User: The target is a DUF6894 domain-containing protein from Hyphomicrobiales.

Target sequence: MPRFFIDTDDGDTFVEDDEGLDLPDSEAAREIALRALPDIARDKMPDGDDRTFRASVRDETAAVIYEATLTLAGGWKVDRPPS

Starting minibinder: NVEEKEEEIEFEEGEKLTVKVEISEDEDGNDRTVKKIGIIELPFDYLSTTITMEDTRFNEELSLEEIFEKAKEFYIELYEFFKEAKEEELKKAQ

Predicted complex (target, then binder):
């Protein structure tokens, strides 16, 4: 199985994948990277702050073969409700 | 050359998903780039959130229509995921 490396950036920290994953093809790697972004972003959405998340897939030659970006943009329209 | 398709879906007042797919090819028609964009708008009374997701891949075997329909299906799932997450957070705020 070919090996792929999935890097992520949550807007503060870039995490380079040093181990990689053995996957059947590049489409499998793309699916993992694409699905990671909503999961990472979910906890940040309620804050109402701007934030950009990135994921990329590298192959065994270190070439980037896929990139995805998720951006949160927002703000409070009124005072935040009391908790 | 560039081909594109875009659709806006309004689920409820002010809650929208925009799906856009652009396909571009080099001058020889050999390198085909597919850009997919989903924009989700979730305006609540006191909070406004816009979520934009964008990805790029090469896919010469699928038509614009096929790519667009698959992208729309994915972004509808994404809309529901974030709407549920937003509603869960609003429950905490009472």
């Amino acid at each position: 199985m070919p090996r792929f490396f999935i890097d992520t950036d949550d807007g503060d920290t870039f995490v380079e994948d040093d181990e990689g994953l053995d996957l059947p093809d590049s489409e499998a790697a793309r699916e993992i990277a694409l699905r990671a972004l909503p999961d990472i972003a979910r906890d940040k959405m309620p804050d109402g702050d701007d934030r950009t998340f990135r994921a990329s897939v590298r192959d065994e030659t270190a070439a980037v073969i896929y990139e995805a970006t998720l951006t949160l943009a927002g703000g409070w329209k009124v005072d935040r409700p009391p908790s | 050359n560039v081909e594109e398709k875009e659709e806006e879906i309004e689920f409820e007042e002010g809650e929208k998903l925009t799906v856009k797919v652009e396909i571009s090819e080099d001058e020889d028609g050999n390198d085909r780039t597919v850009k997919k964009i989903g924009i989700i708008e979730l305006p609540f009374d006191y909070l406004s959130t816009t979520i934009t997701m964008e990805d790029t891949r090469f896919n010469e075997e699928l038509s614009l229509e096929e790519i667009f329909e698959k992208a729309k299906e994915f972004y509808i799932e994404l809309y529901e995921f974030f709407k549920e997450a937003k509603e869960e957070e609003l429950k905490k705020a009472q």

Expert: All structures and binding changes discussed here are computed predictions, not measurements.

User: What happens to binding if the binder takes M53A?

Expert: Predicted binding decreases, so the starting design remains the incumbent, the best so far. M53, on binder strand 4, rests against the target's helical L34 and L37. Alanine only grazes target T69 and L70, probably leaving a hydrophobic gap.

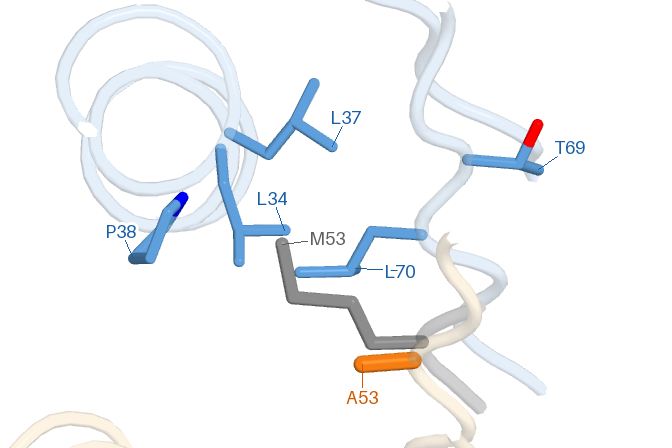
M53A, with the old side chain gray, the new one orange, and target L34, L37, T69 and L70 blue. These views use one predicted model apiece and draw its polar contacts as dashes; a bond that most other predictions lack is treated as absent in the text.

User: Do F44I and R57E make the binder stick better?

Expert: No, predicted binding stays roughly where it was, and the incumbent stands. The binder's loop position 44 loses its backbone hydrogen bond to target K77. On strand 4, position 57 trades a salt bridge with target E27 for one with R30, while binder D55 and E88 lose theirs to target R30 and R42.

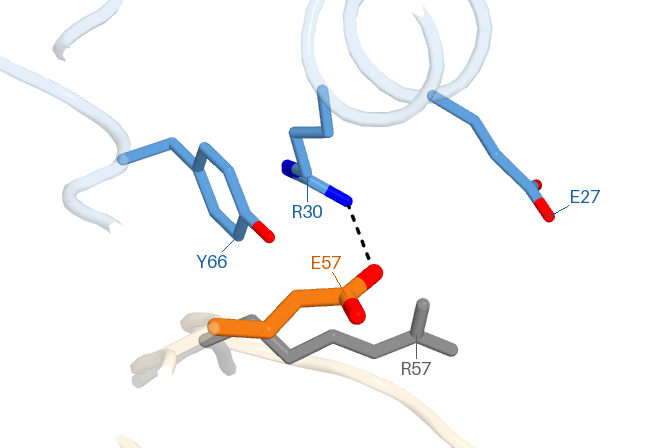
R57E beside target E27, R30 and Y66.

User: Estimate whether I51S with F81W improves, impairs or maintains binding.

Expert: It likely impairs predicted binding, so neither is kept. On strand 4, serine gives up isoleucine's close fit against target L70 and L72. On binder helix 1, W81 retains target P38 and R42 and adds D39. The lost hydrophobic contact is a plausible cause, though this variant cannot separate the mutations.

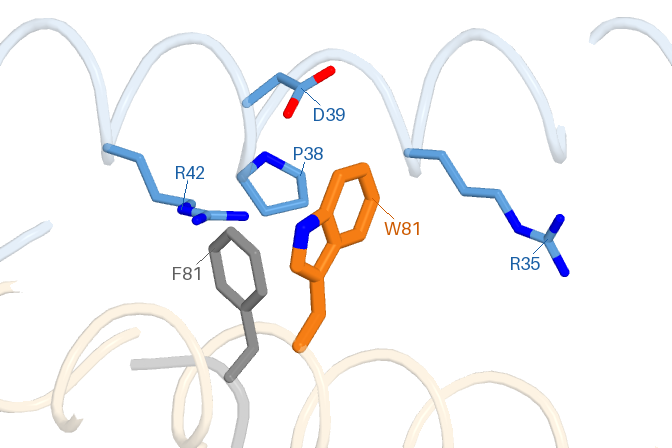
F81W beside target P38, D39 and R42.

User: What does F58E do to binding?

Expert: Predicted binding stays put, as does the incumbent. Neither side chain at this strand 4 position holds a contact with the target, and new contacts elsewhere, such as binder F44 with target M45, bring no clear benefit.

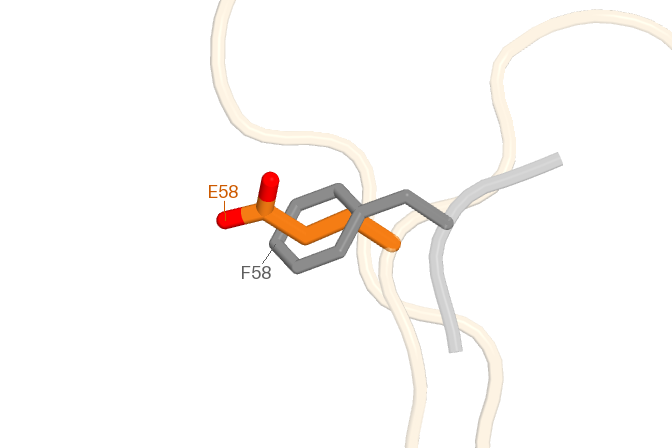
F58E, with no target residue near enough to draw.

User: Do K36R, L47Y, M53L and F58E together tighten binding?

Expert: Yes, predicted binding improves, and this variant becomes the incumbent. On strand 4, Y47 keeps leucine's contact with target W76, spreads over G48, G74 and G75, and hydrogen-bonds to the G48 backbone. Binder L53 keeps target L34 and exchanges L37 for L70. On strand 3, R36 avoids the lysine's closeness to positively charged target R30. Binder E58 makes no lasting contact, and D55 loses its salt bridge to target R30. The broader tyrosine contact may help, but its share is not isolated.

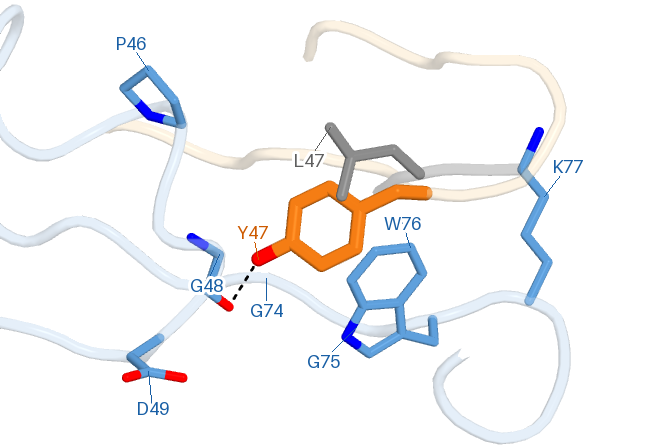
L47Y among target G48, G74, G75 and W76.

User: Would I51A improve, impair or maintain binding?

Expert: It is expected to impair binding and is dropped. Alanine only brushes the target strand at L70 to L72, where isoleucine fits closely. This lone mutation supports the inference that binder position 51 needs hydrophobic bulk.

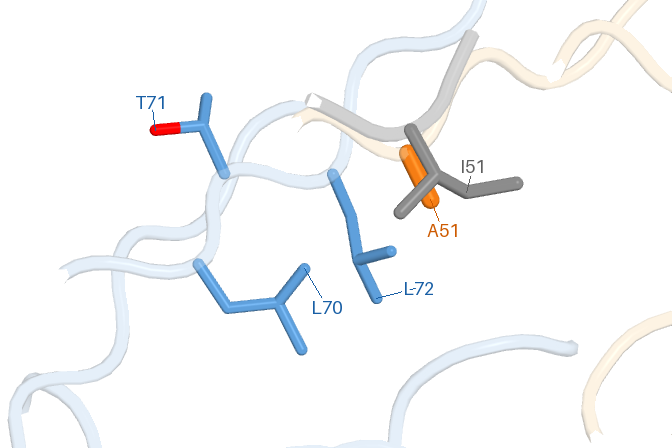
I51A opposite target L70, T71 and L72.

User: Suppose L53Y, R57Y, F74I and E77G go in. What happens?

Expert: Modelled binding holds level, and the incumbent stays. Binder Y53 adds target L37 and A68, while Y57 lies against target R30 and Y66 but forfeits a salt bridge to E31. The helix mutations, F74I and E77G, give up packing and a salt bridge with target R35. Gains and losses may cancel.

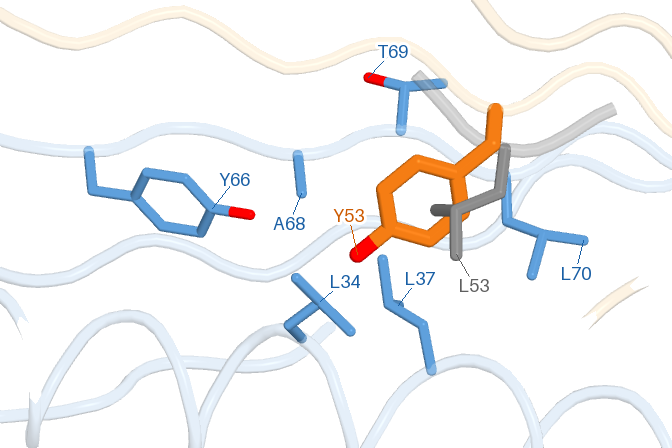
L53Y among target L34, L37, A68 and L70.

User: Does E15A help the binder stick?

Expert: Yes, it improves predicted binding and joins the incumbent. Position 15, on binder strand 2, has no persistent target contact before or after, so the contacts do not explain the gain.

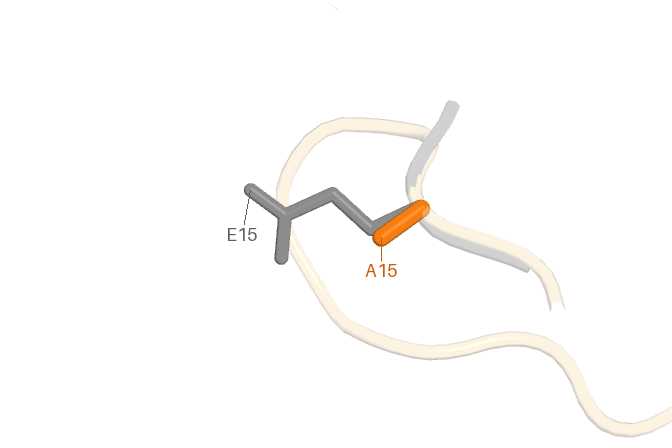
E15A, with no target residue near enough to draw.

User: What is your estimate for E54K?

Expert: It likely maintains predicted binding and is not adopted. This strand 4 position pairs with target T69 through the backbone, which either residue can do. Lysine also leans on T69, to no evident advantage.

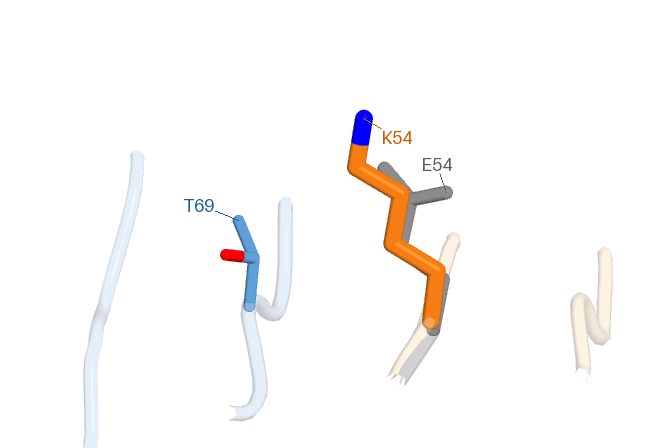
E54K beside target T69.

User: How does binding respond to Y46Q, E77W, L78F and F81M?

Expert: Computed binding decreases, leaving the incumbent in place. In the binder loop, Q46 keeps the backbone pairing with target K77 and touches W76. On the binder helix, W77 reaches target R35 and F78 adds target L70, while M81 keeps target P38 but loses R42. That loss may matter, though the contacts give no clear cause.

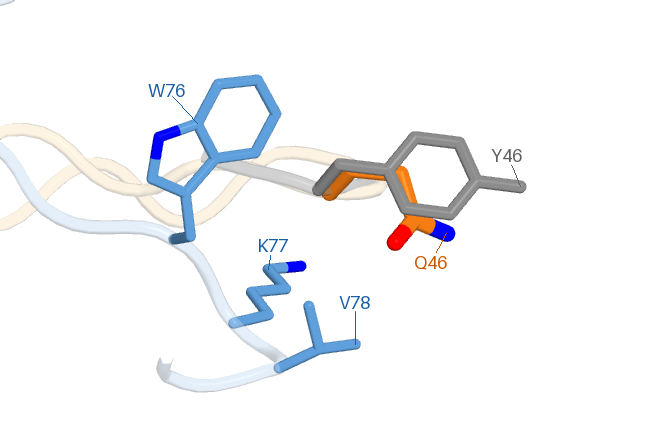
Y46Q beside target W76, K77 and V78.

User: Is binding any better with D45P, Y47F, D55E and E88K?

Expert: No, it is predicted to be worse, and none is kept. The binder shifts on the target. Its loop loses a faint touch on target K77 at position 45 and the backbone pairing at Y46. Binder F47 trades target G74 and W76 for V78, and K88, on the helix, loses the salt bridge to target R42. Binder E55 gains a bridge to target R30, but the losses seem to outweigh it.

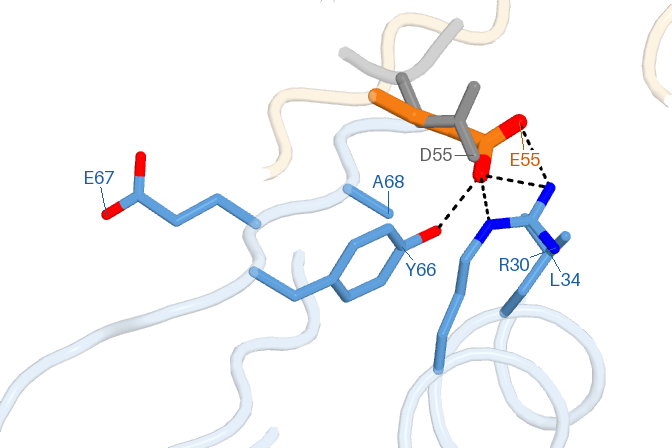
D55E beside target R30, L34 and Y66.

User: Estimate the effect of D55F with E77D.

Expert: It is expected to impair binding greatly, so the incumbent stands. Binder F55 adds contact with target L34 but cannot make aspartate's hydrogen bond to Y66, and binder R57 also loses Y66. Binder position 77 engages the target in neither form. An aromatic ring may suit position 55 poorly, though aspartate could also weaken the binder's helix.

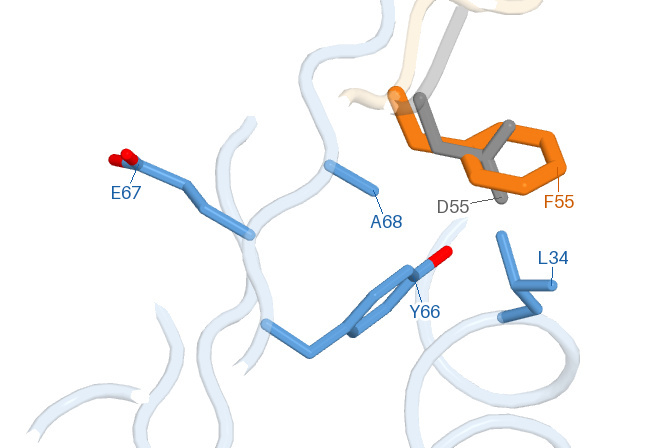
D55F beside target L34, Y66 and A68.

User: What happens with Y47P and R57Y?

Expert: Predicted binding stays put, and neither is carried forward. Binder P47 leaves target G74 and W76 for K77, and binder Y46 loses its backbone pairing. In possible compensation, binder T49 and K86 pick up target W76, and Y57 rests against target R30 without arginine's like charge.

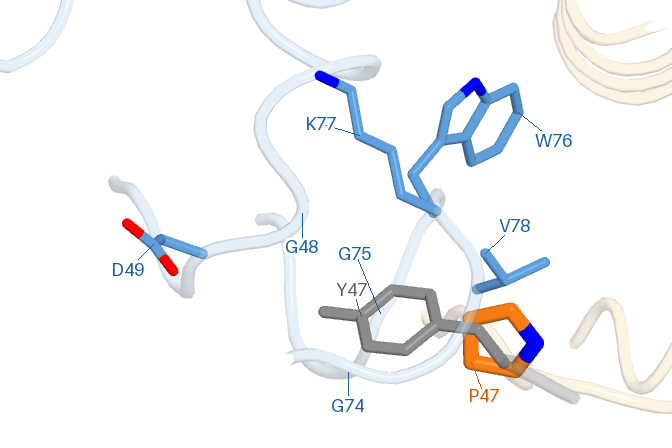
Y47P among target G74, G75, W76 and K77.

User: Do T18I and D55E make the binder stick better?

Expert: Yes, predicted binding improves, and both enter the incumbent. Binder E55 keeps the hydrogen bond to target Y66, meets L34 and forms a salt bridge with R30, plausibly through its longer reach. Binder R57 gains a hydrogen bond to target S26 and a salt bridge to E27. Position 18, on binder strand 2, stays off the interface. The contacts point to D55E, but T18I may contribute, and the earlier variant containing D55E fares worse.

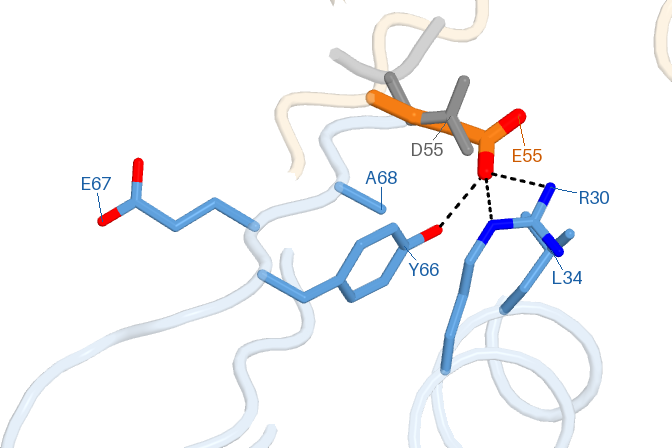
D55E with target R30, L34, Y66 and A68.

User: Would T33E improve, impair or maintain binding?

Expert: It likely impairs computed binding and is dropped. Neither residue at this strand 3 position has a stable target contact. Binder A85 loses touch with target M45, but the contacts offer no direct explanation.

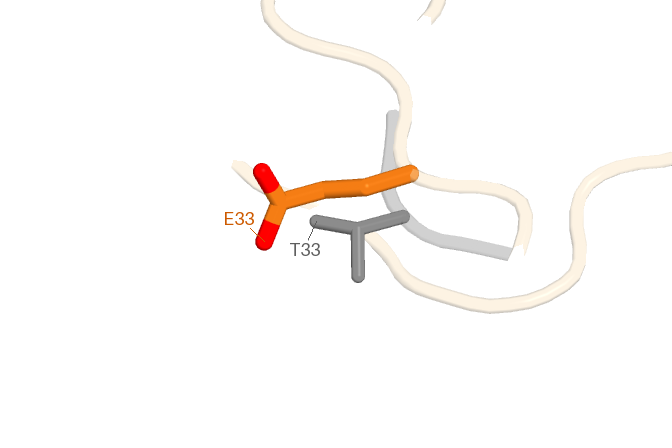
T33E, with no target residue near enough to draw.

User: What do Y46R, I51M, L78Y and K86R do to binding?

Expert: Predicted binding falls sharply, and the incumbent stays. Binder R46 loses tyrosine's packing against target W76, R80 and P81 and its backbone pairing with K77. Binder M51 loses target L72. On the binder helix, R86 loses the salt bridge to target D49 and only skims M45. Binder Y78 gains hydrogen bonds to the target backbone at L34 and R35, apparently too little to compensate.

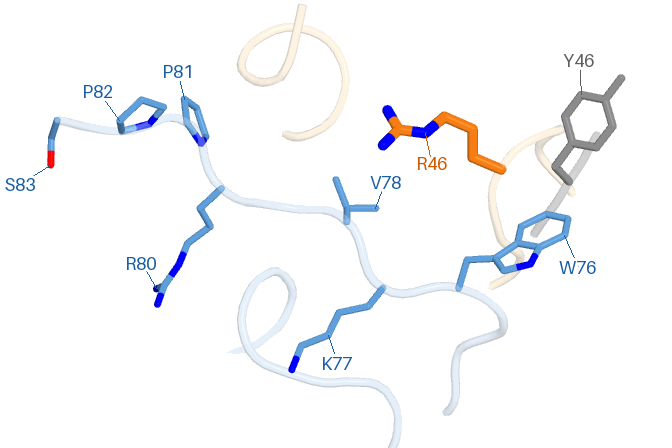
Y46R beside target W76, K77, R80 and P81.

User: Do F44Q, I51M, R57E and K86G strengthen binding?

Expert: No, predicted binding is far worse, so none is kept. Binder Q44 preserves the backbone hydrogen bond to target K77, but M51 loses target L70. Binder E57 puts a negative charge beside target E27, formerly a salt bridge partner. Binder G86 abandons target M45 and D49 and may loosen the helix. The blame cannot be assigned to any one mutation.

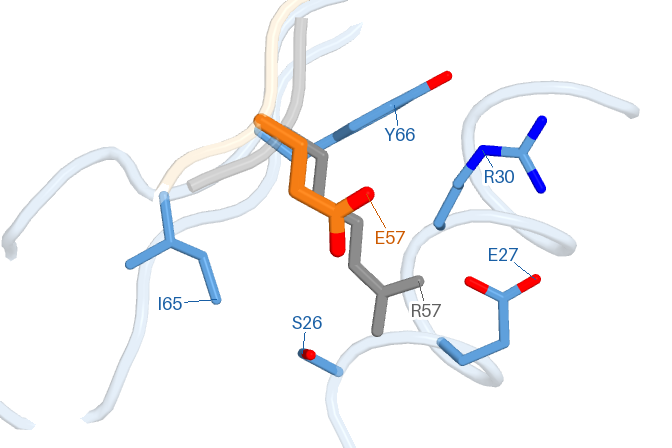
R57E beside target S26, E27, R30 and Y66.

User: Which design is best overall?

Expert: The incumbent, carrying E15A, T18I, K36R, L47Y, M53L, D55E and F58E. It is predicted to bind far better than the start, with a confidently modelled interface.

Its sequence: NVEEKEEEIEFEEGAKLIVKVEISEDEDGNDRTVKRIGIIELPFDYYSTTITLEETRENEELSLEEIFEKAKEFYIELYEFFKEAKEEELKKAQ

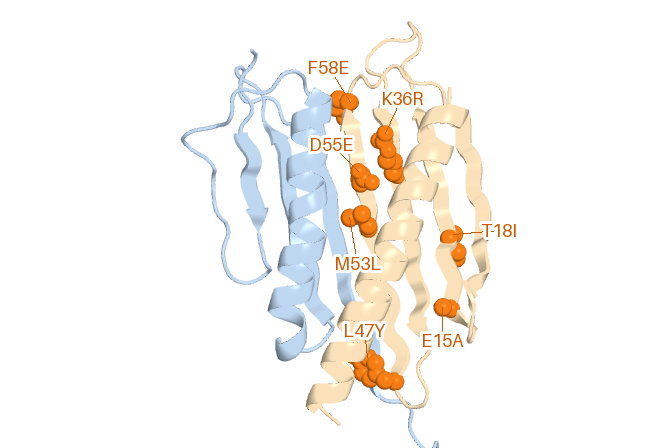
The final complex, with the target pale blue, the binder pale orange, and side chains that differ from the start as orange spheres.

User: What does this target want from a binder?

Expert: The predictions favor a binder strand and adjoining loop that pair, backbone to backbone, with the target's I65 to K77. Along that strand they favor isoleucine at 51 against target L70 and L72, and a sizeable hydrophobic residue at 53 against target L34 and L70. The best design also has tyrosine at 47 by target D49 and W76, and glutamate at 55 reaching target R30 and Y66, though neither mutation is tested alone.

On the binder helix, hydrophobic F74, L78, F81 and F82 cover the target helix from L34 to M45, while K86 pairs with target D49. In the binder loop, aromatic Y46 lies against target W76, R80 and P81.

The clearest thing to avoid is shrinking binder position 51 or 53 to alanine, and T33E is also unfavorable. Methionine at 51, phenylalanine at 55 and replacements of Y46 or K86 are suspect, but appear only alongside other mutations. Binder positions 54 and 58 look tolerant, and E15A shows that predicted gains can also come from outside the interface.